The target was a bacterial DUF2442 domain-containing protein, possibly a single domain of it.

Target sequence: MLHLIKQINRVEPFKLNVLFNTGETKTVDLNQKLIDWSRSENSKFKDLLNPDYFMTVKLNTDLETVYWDNGIDFCPDSLYDWGK

Starting antibody Fv (VH and VL, each numbered sequentially): VH: EVQLLESGGGLVQPGGSLRLSCAASGFTFSKYAMMWVRQAPGKGLEWVSSIDAEGHVRFYADTVKGRFTISRDNSKNTLYLQMNSLRAEDTAVYYCARVKGKDSPEISYWGQGTLVTVSS VL: QSALTQPASVSGSPGQSITISCTGTSSDVRISNSVSWYQQHPGKAPKLMIYDVSKRPSGVSNRFSGSKSGNTASLTISGLQAEDEADYYCSSSADISTYVFGTGTKVTVL

Modelled complex:
């Protein structure tokens, strides 16, 4: 099933609470994912381990995804599967 | 034999949308990160977007972020690029590319490309 | 849009050796230990010639060799042949979070 992000309700370092197109609201803890992806010296994922930068996450209302200005997003289906 | 076959290119007006597909065969698709790379007529190669092997994390060049979405369906061995709010400068041949991995980004296989023309 | 700097063109006669440079342009666009080179004939998709600075994929002639010194990577083509006439692009990126190509070099065989 294809999931889309309708709304970002709440952001904390390093958690997102989002509303999906299913009507479900879930909290996704991204801390370990960010650590796993931040191993390369020049990885843009290291920016997301900065709490102030993580808090700048945006919703793209046309694509219905979350993203950061440095060009990173997480697939909504993955956020749904990881969410609680 | 590794094959990557792009489709979905065509002529579209500025502000329009297009979805590209890349059918993969000859390898275990789910083990490989993938990229889209474009080349405007008579110009050089420009990285557009990357996605990890499982489809969890996606990366975009500054020139396309907020307008394009990369995705994959590992059950169908297919990579996608959804392109919205298209501009004339998006005119290019778009290549599907297989990389070795997230920390080894050399492109070992390229598709033949599909042409996107954005013109009024 | 950042790119690694390459000469616009390089030429040589059959049997000669030529070298194409690829130079970082800023602290964010630089040559790392992950350097690749791609060959592109007109109307064709690019083909990987060199990866990890100096390694050749299976099926690539040993006439192609790569090296790196500081912020400059180099591709050397020895024993230049007519089929080597193509565009060549370098790239250097540590992972898939960003990817940077060089500006491209047209190789002409005289």
């Amino acid at each position: 099933m294809l999931h889309l992000i309708k709304q970002i309700n709440r952001v904390e370092p390093f958690k997102l609470n989002v509303l999906f197109n299913t009507g479900e609201t879930k909290t996704v803890d991204l801390n370990q994912k960010l650590i796993d992806w931040s191993r390369s010296e020049n990885s843009k994922f290291k920016d997301l381990l900065n709490p102030d930068y993580f808090m700048t996450v945006k919703l793209n209302t046309d694509l219905e995804t979350v993203y950061w200005d440095n060009g990173i997003d997480f697939c909504p289906d993955s956020l749904y599967d990881w969410g609680k | 034999e590794v094959q990557l076959l792009e489709s979905g290119g065509g002529l579209v007006q500025p502000g329009g949308s297009l979805r590209l597909s890349c059918a993969a065969s000859g390898f275990t698709f789910s083990k490989y990160a993938m990229m889209w790379v474009r080349q405007a007529p008579g110009k050089g190669l420009e990285w557009v977007s990357s996605i990890d092997a499982e489809g969890h994390v996606r990366f975009y060049a500054d020139t396309v972020k907020g307008r394009f979405t990369i995705s994959r369906d590992n059950s169908k061995n297919t990579l996608y690029l959804q392109m919205n709010s298209l501009r004339a400068e998006d005119t290019a041949v778009y290549y599907c590319a297989r990389v070795k991995g997230k920390d080894s980004p050399e492109i070992s296989y390229w598709g033949q490309g599909t042409l996107v023309t954005v013109s009024s | 849009q950042s790119a690694l700097t390459q000469p616009a063109s390089v030429s040589g006669s059959p049997g000669q050796s030529i070298t194409i440079s690829c130079t970082g342009t800023s602290s964010d666009v630089r040559i790392s230990n992950s350097v690749s080179w791609y060959q592109q004939h007109p109307g064709k998709a690019p083909k990987l010639m060199i990866y990890d600075v100096s390694k050749r994929p299976s099926g690539v002639s040993n006439r192609f060799s790569g090296s790196k010194s500081g912020n400059t990577a180099s591709l050397t083509i020895s024993g230049l042949q007519a089929e080597d006439e193509a565009d060549y692009y370098c790239s250097s990126s540590a992972d898939i979070s960003t990817y940077v190509f060089g500006t491209g070099t047209k190789v002409t065989v005289l």

The structures and binding effects described here, however plausible, were computed and not measured.

## Variant 1: VH 56 and VL 30

With VH H56->N and VL R30->K, the design was predicted to bind more weakly than the start. H56, in CDR-H2, had made a main-chain hydrogen bond with target C75, bonded to S78 and leaned against W82. R30, in CDR-L1, had formed a salt bridge with target E41 and a hydrogen bond with N42. The variant could not be placed reliably on the target, so the loss could not be traced to either replacement.

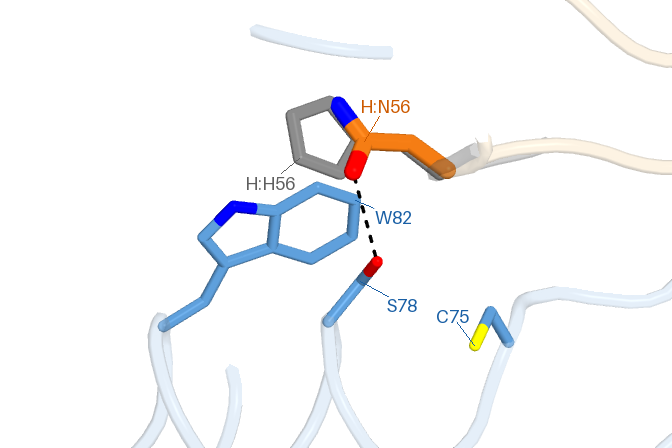
VH H56->N beside target C75, S78 and W82, with the old side chain gray, the new one orange and target residues blue. Each close-up shows one of several predicted models, with close polar atoms joined by dashes; a bond that most other predictions lack is treated as absent in the text.

## Variant 2: VH 55 and 58

Combining VH G55->D and VH R58->K was predicted to weaken binding greatly. G55 had only grazed target C75 and S78. R58 had paired its backbone with target D73, formed a salt bridge to that residue and lain against C75. No dependable complex emerged. Lysine keeps the charge but lacks arginine's flat, forked tip, and aspartate may have crowded the glycine's position. Either could have mattered.

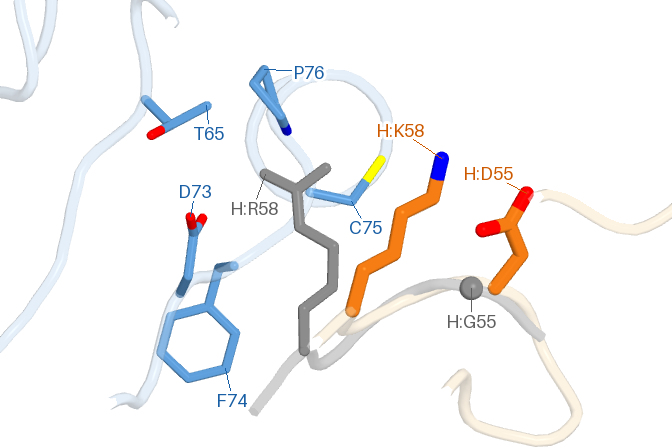
VH G55->D and R58->K near target D73, F74, C75 and P76.

## Variant 3: VH 58 and 59

The pair VH R58->G and VH F59->A ranked far lower than the starting design. Glycine removed the side chain that had met target D73, while alanine removed a ring resting on target W37, F45 and I72. The binding mode became uncertain. Stripping adjacent side chains probably cost both charge pairing and hydrophobic contact, in unknown proportions.

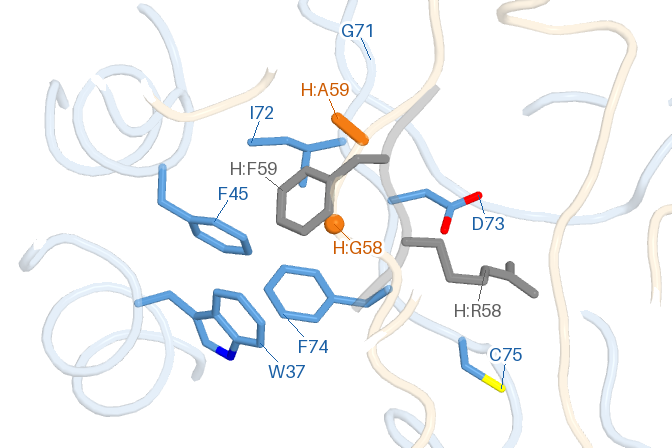
VH R58->G and F59->A, overlaid on the earlier pose, with target W37, F45, I72 and D73.

## Variant 4: VH 52

On its own, VH D52->Y underperformed badly in silico. The CDR-H2 aspartate had sat against W37 on a target helix. An aromatic ring might seem a natural partner for tryptophan, but this variant found no convincing placement. Tyrosine may have been too large, or the aspartate may have helped shape its own loop.

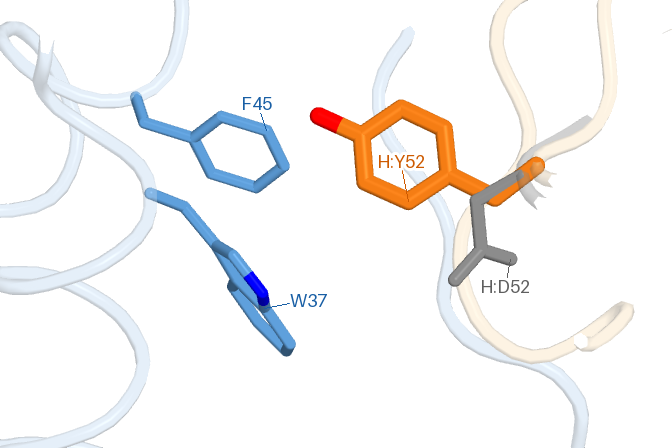
VH D52->Y with target W37 and F45.

## Variant 5: VH 102 and VL 97

Introducing VH K102->F and VL S97->L was predicted to weaken binding. K102, in CDR-H3, had touched target W37. S97, in CDR-L3, had nestled against target K44 and hydrogen-bonded to its backbone. Leucine has no hydroxyl for such a bond, which offered one explanation, but the modelled complex was too uncertain to separate the replacements.

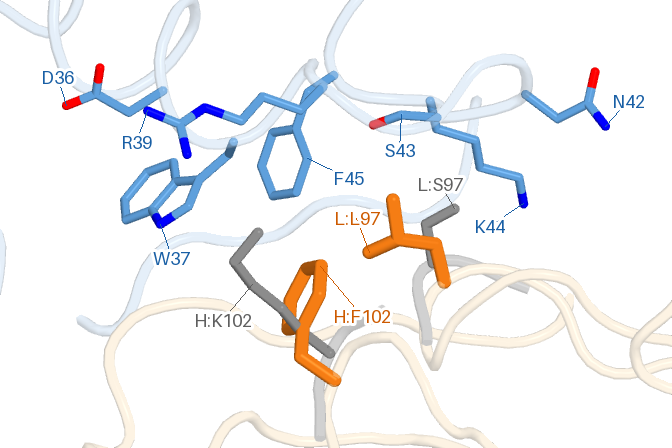
VH K102->F and VL S97->L among target W37, S43, K44 and F45.

## Variant 6: VH 58 and VL 97

A design carrying VH R58->F and VL S97->F was predicted to bind much more weakly. Phenylalanine could supply neither the arginine's charge opposite target D73 nor the serine's hydroxyl near the K44 backbone. Without a trustworthy structure, I could only infer that these polar sites were poorly suited to bulky rings. The starting design remained the running best.

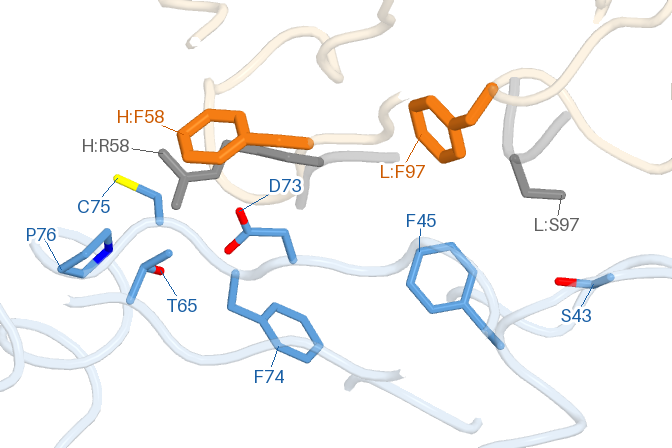
VH R58->F and VL S97->F with target S43, F45, D73 and C75.

## Variant 7: VL 30 and 94

Together, VL R30->K and VL A94->D outperformed the start in silico and became the running best. K30 kept the hydrogen bond to target N42 but gave up the E41 salt bridge. In CDR-L3, A94 had scarcely reached target S40, whereas D94 lay against N42 and hydrogen-bonded to it. Nearby, VL T98 gained contact with target K44, and VL D95 lost its bond to S40. A carboxylate suits an asparagine's amide, so D94 was a plausible contributor, though this pair could not establish that.

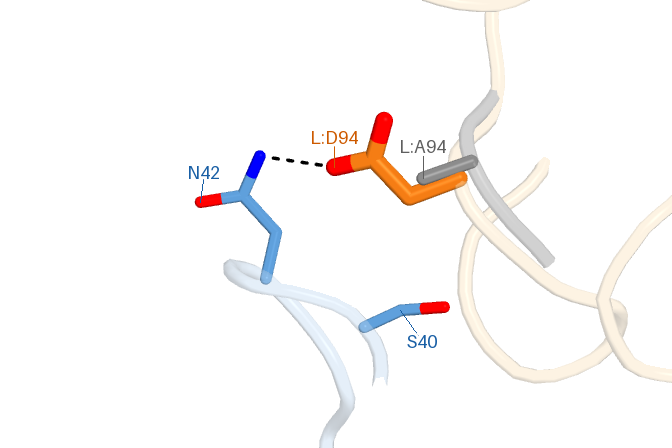
VL A94->D beside target S40 and N42.

## Variant 8: VL 95

VL D95->S ranked lower than the running best. The aspartate had fitted against S40 and S43 in the target's loop, hydrogen-bonding to S43, while the serine made no lasting contact. VH K102 also lost touch with target W37, and VL S97 lost its bond to the K44 backbone. Serine was probably too short to hold this part of the interface together.

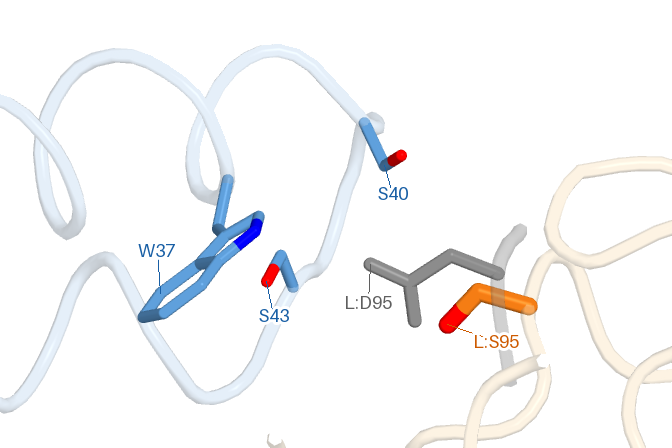
VL D95->S with target W37, S40 and S43.

## Variant 9: VH 58 and VL 94

Predicted binding fell steeply with VH R58->E and VL D94->E. The first put a negative charge where arginine had paired with target D73, and the second lengthened the side chain bonded to target N42. No credible binding geometry was obtained. Repulsion from D73 seemed the likelier culprit, since every variant lacking R58 had fared very poorly, although each had carried another replacement.

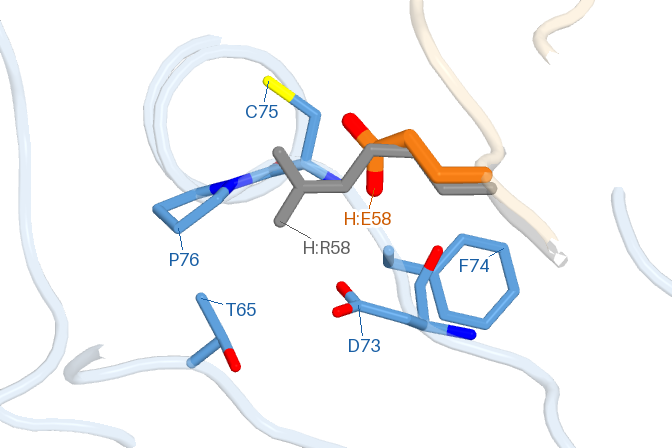
VH R58->E near target T65, D73 and C75.

## Variant 10: VH 55

The single replacement VH G55->Y was predicted to weaken binding severely. Glycine had made only glancing contact with target C75 and S78, yet tyrosine left the whole arrangement in doubt. Together with variant 2, this suggested that CDR-H2 needed either glycine's lack of bulk or the backbone angles it allows.

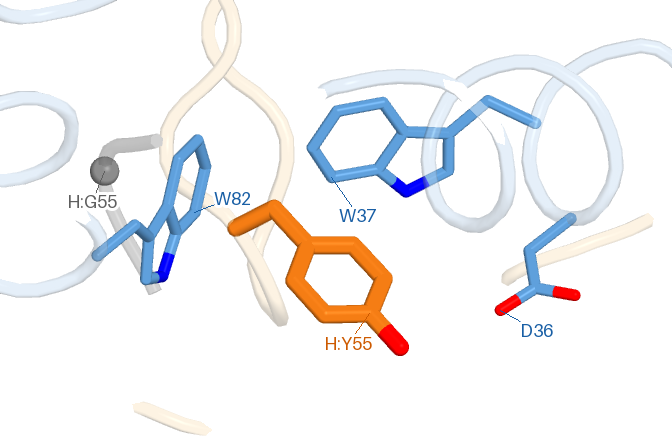
VH G55->Y, overlaid on the earlier pose, with target D36, W37 and W82.

## Variant 11: VL 94

Taken alone, VL D94->E underperformed the running best in silico. Glutamate still touched and hydrogen-bonded to target N42, but its charge came close to that of target E41, a likely source of repulsion. VL D95 traded its bond with target S43 for one with S40, and the VL S97 backbone gained a bond to K44. The setback was milder than in variant 9, implicating VH R58->E in that larger loss.

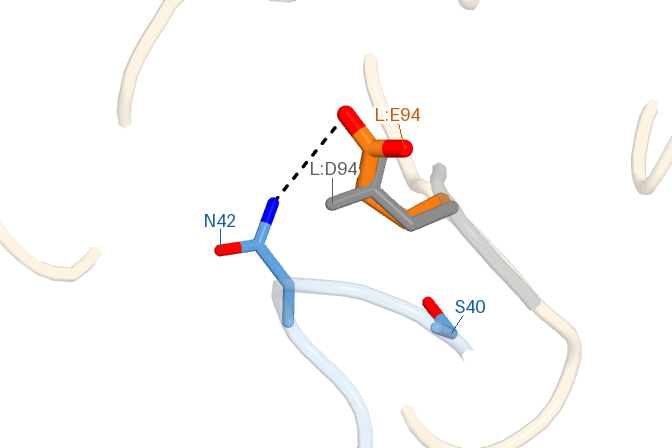
VL D94->E beside target S40 and N42.

## Variant 12: VH 56 and VL 97

With VH H56->D and VL S97->T, the design was predicted to bind more tightly, and both were carried forward. D56 preserved the bonds to target C75 and S78 and the contact with W82, though not the histidine's contact with W37. T97 retained the bond to the target K44 backbone and also reached F45. VL D94 gained a bond to the target N42 backbone and VL D95 one to S40, while VH K102 left W37.

Threonine keeps the hydroxyl that leucine and phenylalanine lacked and adds just a methyl group, which may have suited this site. Neither replacement was isolated, however, and the contacts did not explain why aspartate at VH 56 fared differently from asparagine in variant 1.

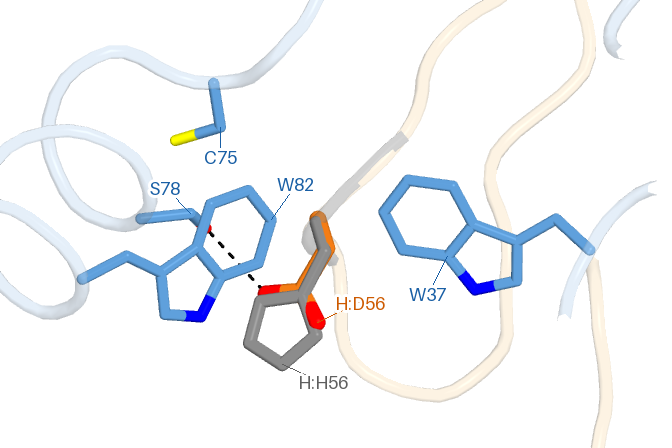
VH H56->D with target W37, C75, S78 and W82.

## Variant 13: VL 94

Restoring the original residue through VL D94->A ranked lower than the running best. Aspartate had hydrogen-bonded to both the side chain and backbone of target N42, whereas alanine merely brushed S40. VL N33 picked up a bond to N42, apparently without making up the difference. This reversal isolated the aspartate's value and supported its role in variant 7.

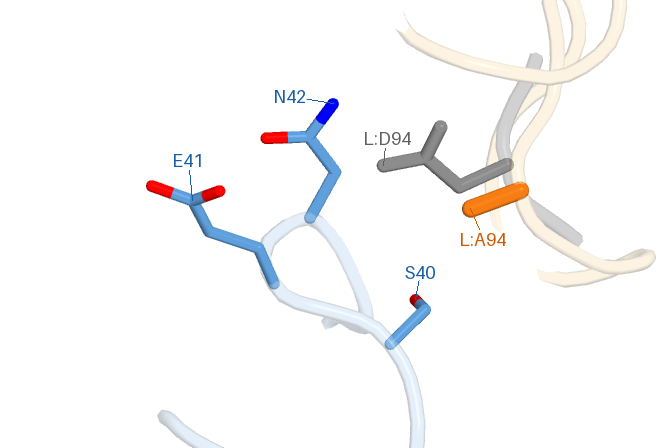
VL D94->A near target S40, E41 and N42.

## Variant 14: VL 94 and 98

VL D94->G, paired with VL T98->L, was predicted to weaken binding. Glycine gave up the bonds to target N42, and VL D95 lost its bond to S40. Leucine settled against target K44, which T98 had only skimmed in the running best. Losing D94 could have accounted for the result, as in variant 13, so the leucine's own effect stayed unresolved.

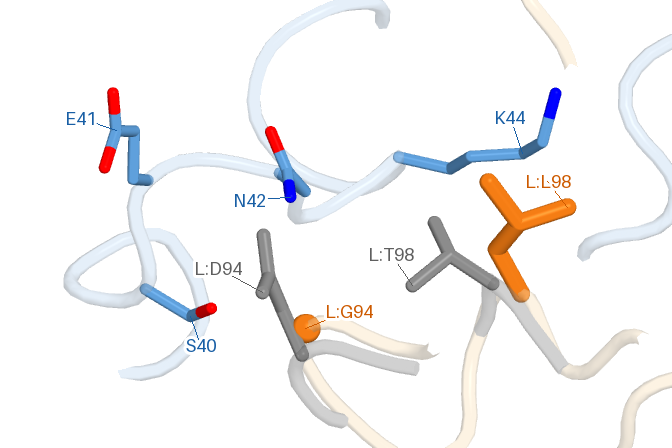
VL D94->G and T98->L with target S40, E41, N42 and K44.

## Variant 15: VL 95

The design with VL D95->Q was predicted to bind more weakly. Aspartate had hydrogen-bonded to target S40 and S43. Glutamine kept the S43 bond, touched R39 and bonded to the W37 backbone, but neighboring VL D94 exchanged a bond with target N42 for one with S40. Since serine had also ranked lower here, aspartate's particular length and charge seemed to matter more than reaching new partners.

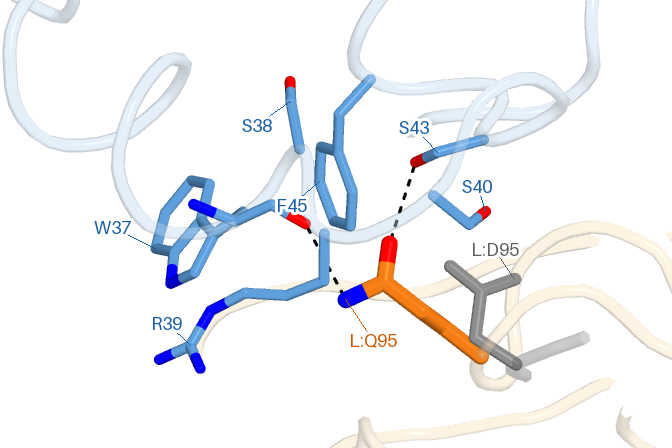
VL D95->Q among target W37, R39, S40 and S43.

## Variant 16: VH 59

VH F59->V was predicted to strengthen binding greatly and became the running best. In the preceding design, F59 had rested on target F45 and I72, while valine touched only I72. VL T97 now reached I72 as well, and VH Y60 lost contact with target D73. The contacts alone did not explain so large a gain. Valine favors extended backbones and may have steadied the pairing with the target strand while making room for T97. Alanine in variant 3 was no clean comparison, because R58 had been removed too.

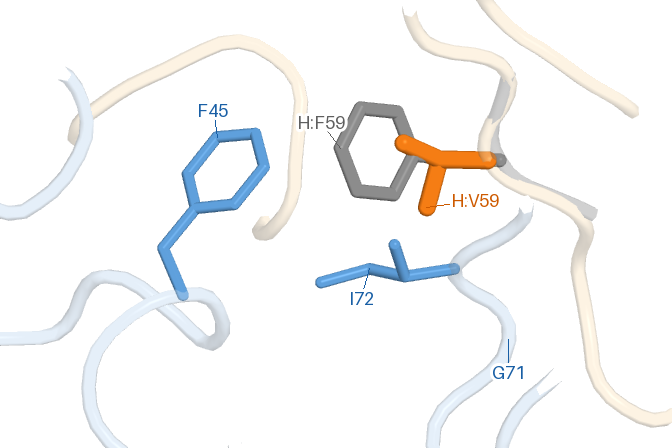
VH F59->V with target F45, G71 and I72.

## What the predictions favored

The best design overall was variant 16, which ranked far higher than the start and had a confidently modelled interface. It carried VH H56->D and F59->V, with VL R30->K, A94->D and S97->T.

Final sequence: VH: EVQLLESGGGLVQPGGSLRLSCAASGFTFSKYAMMWVRQAPGKGLEWVSSIDAEGDVRVYADTVKGRFTISRDNSKNTLYLQMNSLRAEDTAVYYCARVKGKDSPEISYWGQGTLVTVSS VL: QSALTQPASVSGSPGQSITISCTGTSSDVKISNSVSWYQQHPGKAPKLMIYDVSKRPSGVSNRFSGSKSGNTASLTISGLQAEDEADYYCSSSDDITTYVFGTGTKVTVL

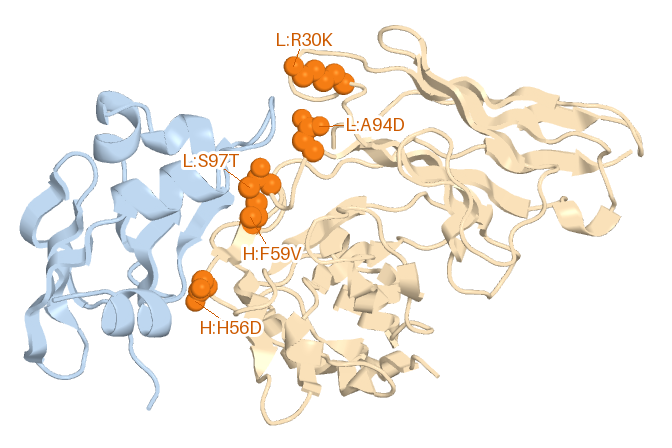
The final complex, with the target pale blue, the binder pale orange and side chains differing from the start as orange spheres.

Along the target's G71 to C75 stretch, the predictions favored backbone pairing through VH D56, R58 and Y60. The preferred side chains were arginine at VH 58 opposite D73, a hydrogen-bond acceptor at VH 56 for S78, and compact valine at VH 59 against I72. VH V57 covered target W37, F45 and F74, and framework residues VH K65 and G66 bonded to D69 and N60, though none of those three binder positions was varied.

Along target S40 to F45, the predictions favored short polar side chains: aspartates at VL 94 and 95 for N42 and S43, and threonine at VL 97 for the K44 backbone and nearby F45 and I72. VL K30 also bonded to N42, and the E41 salt bridge appeared dispensable.

The predictions argued against tyrosine at VH 52 or 55, and against shortening or lengthening either CDR-L3 aspartate, including extending an acid toward target E41. On evidence from paired replacements only, they also disfavored giving up VH R58 or placing a large hydrophobic side chain at VL 97.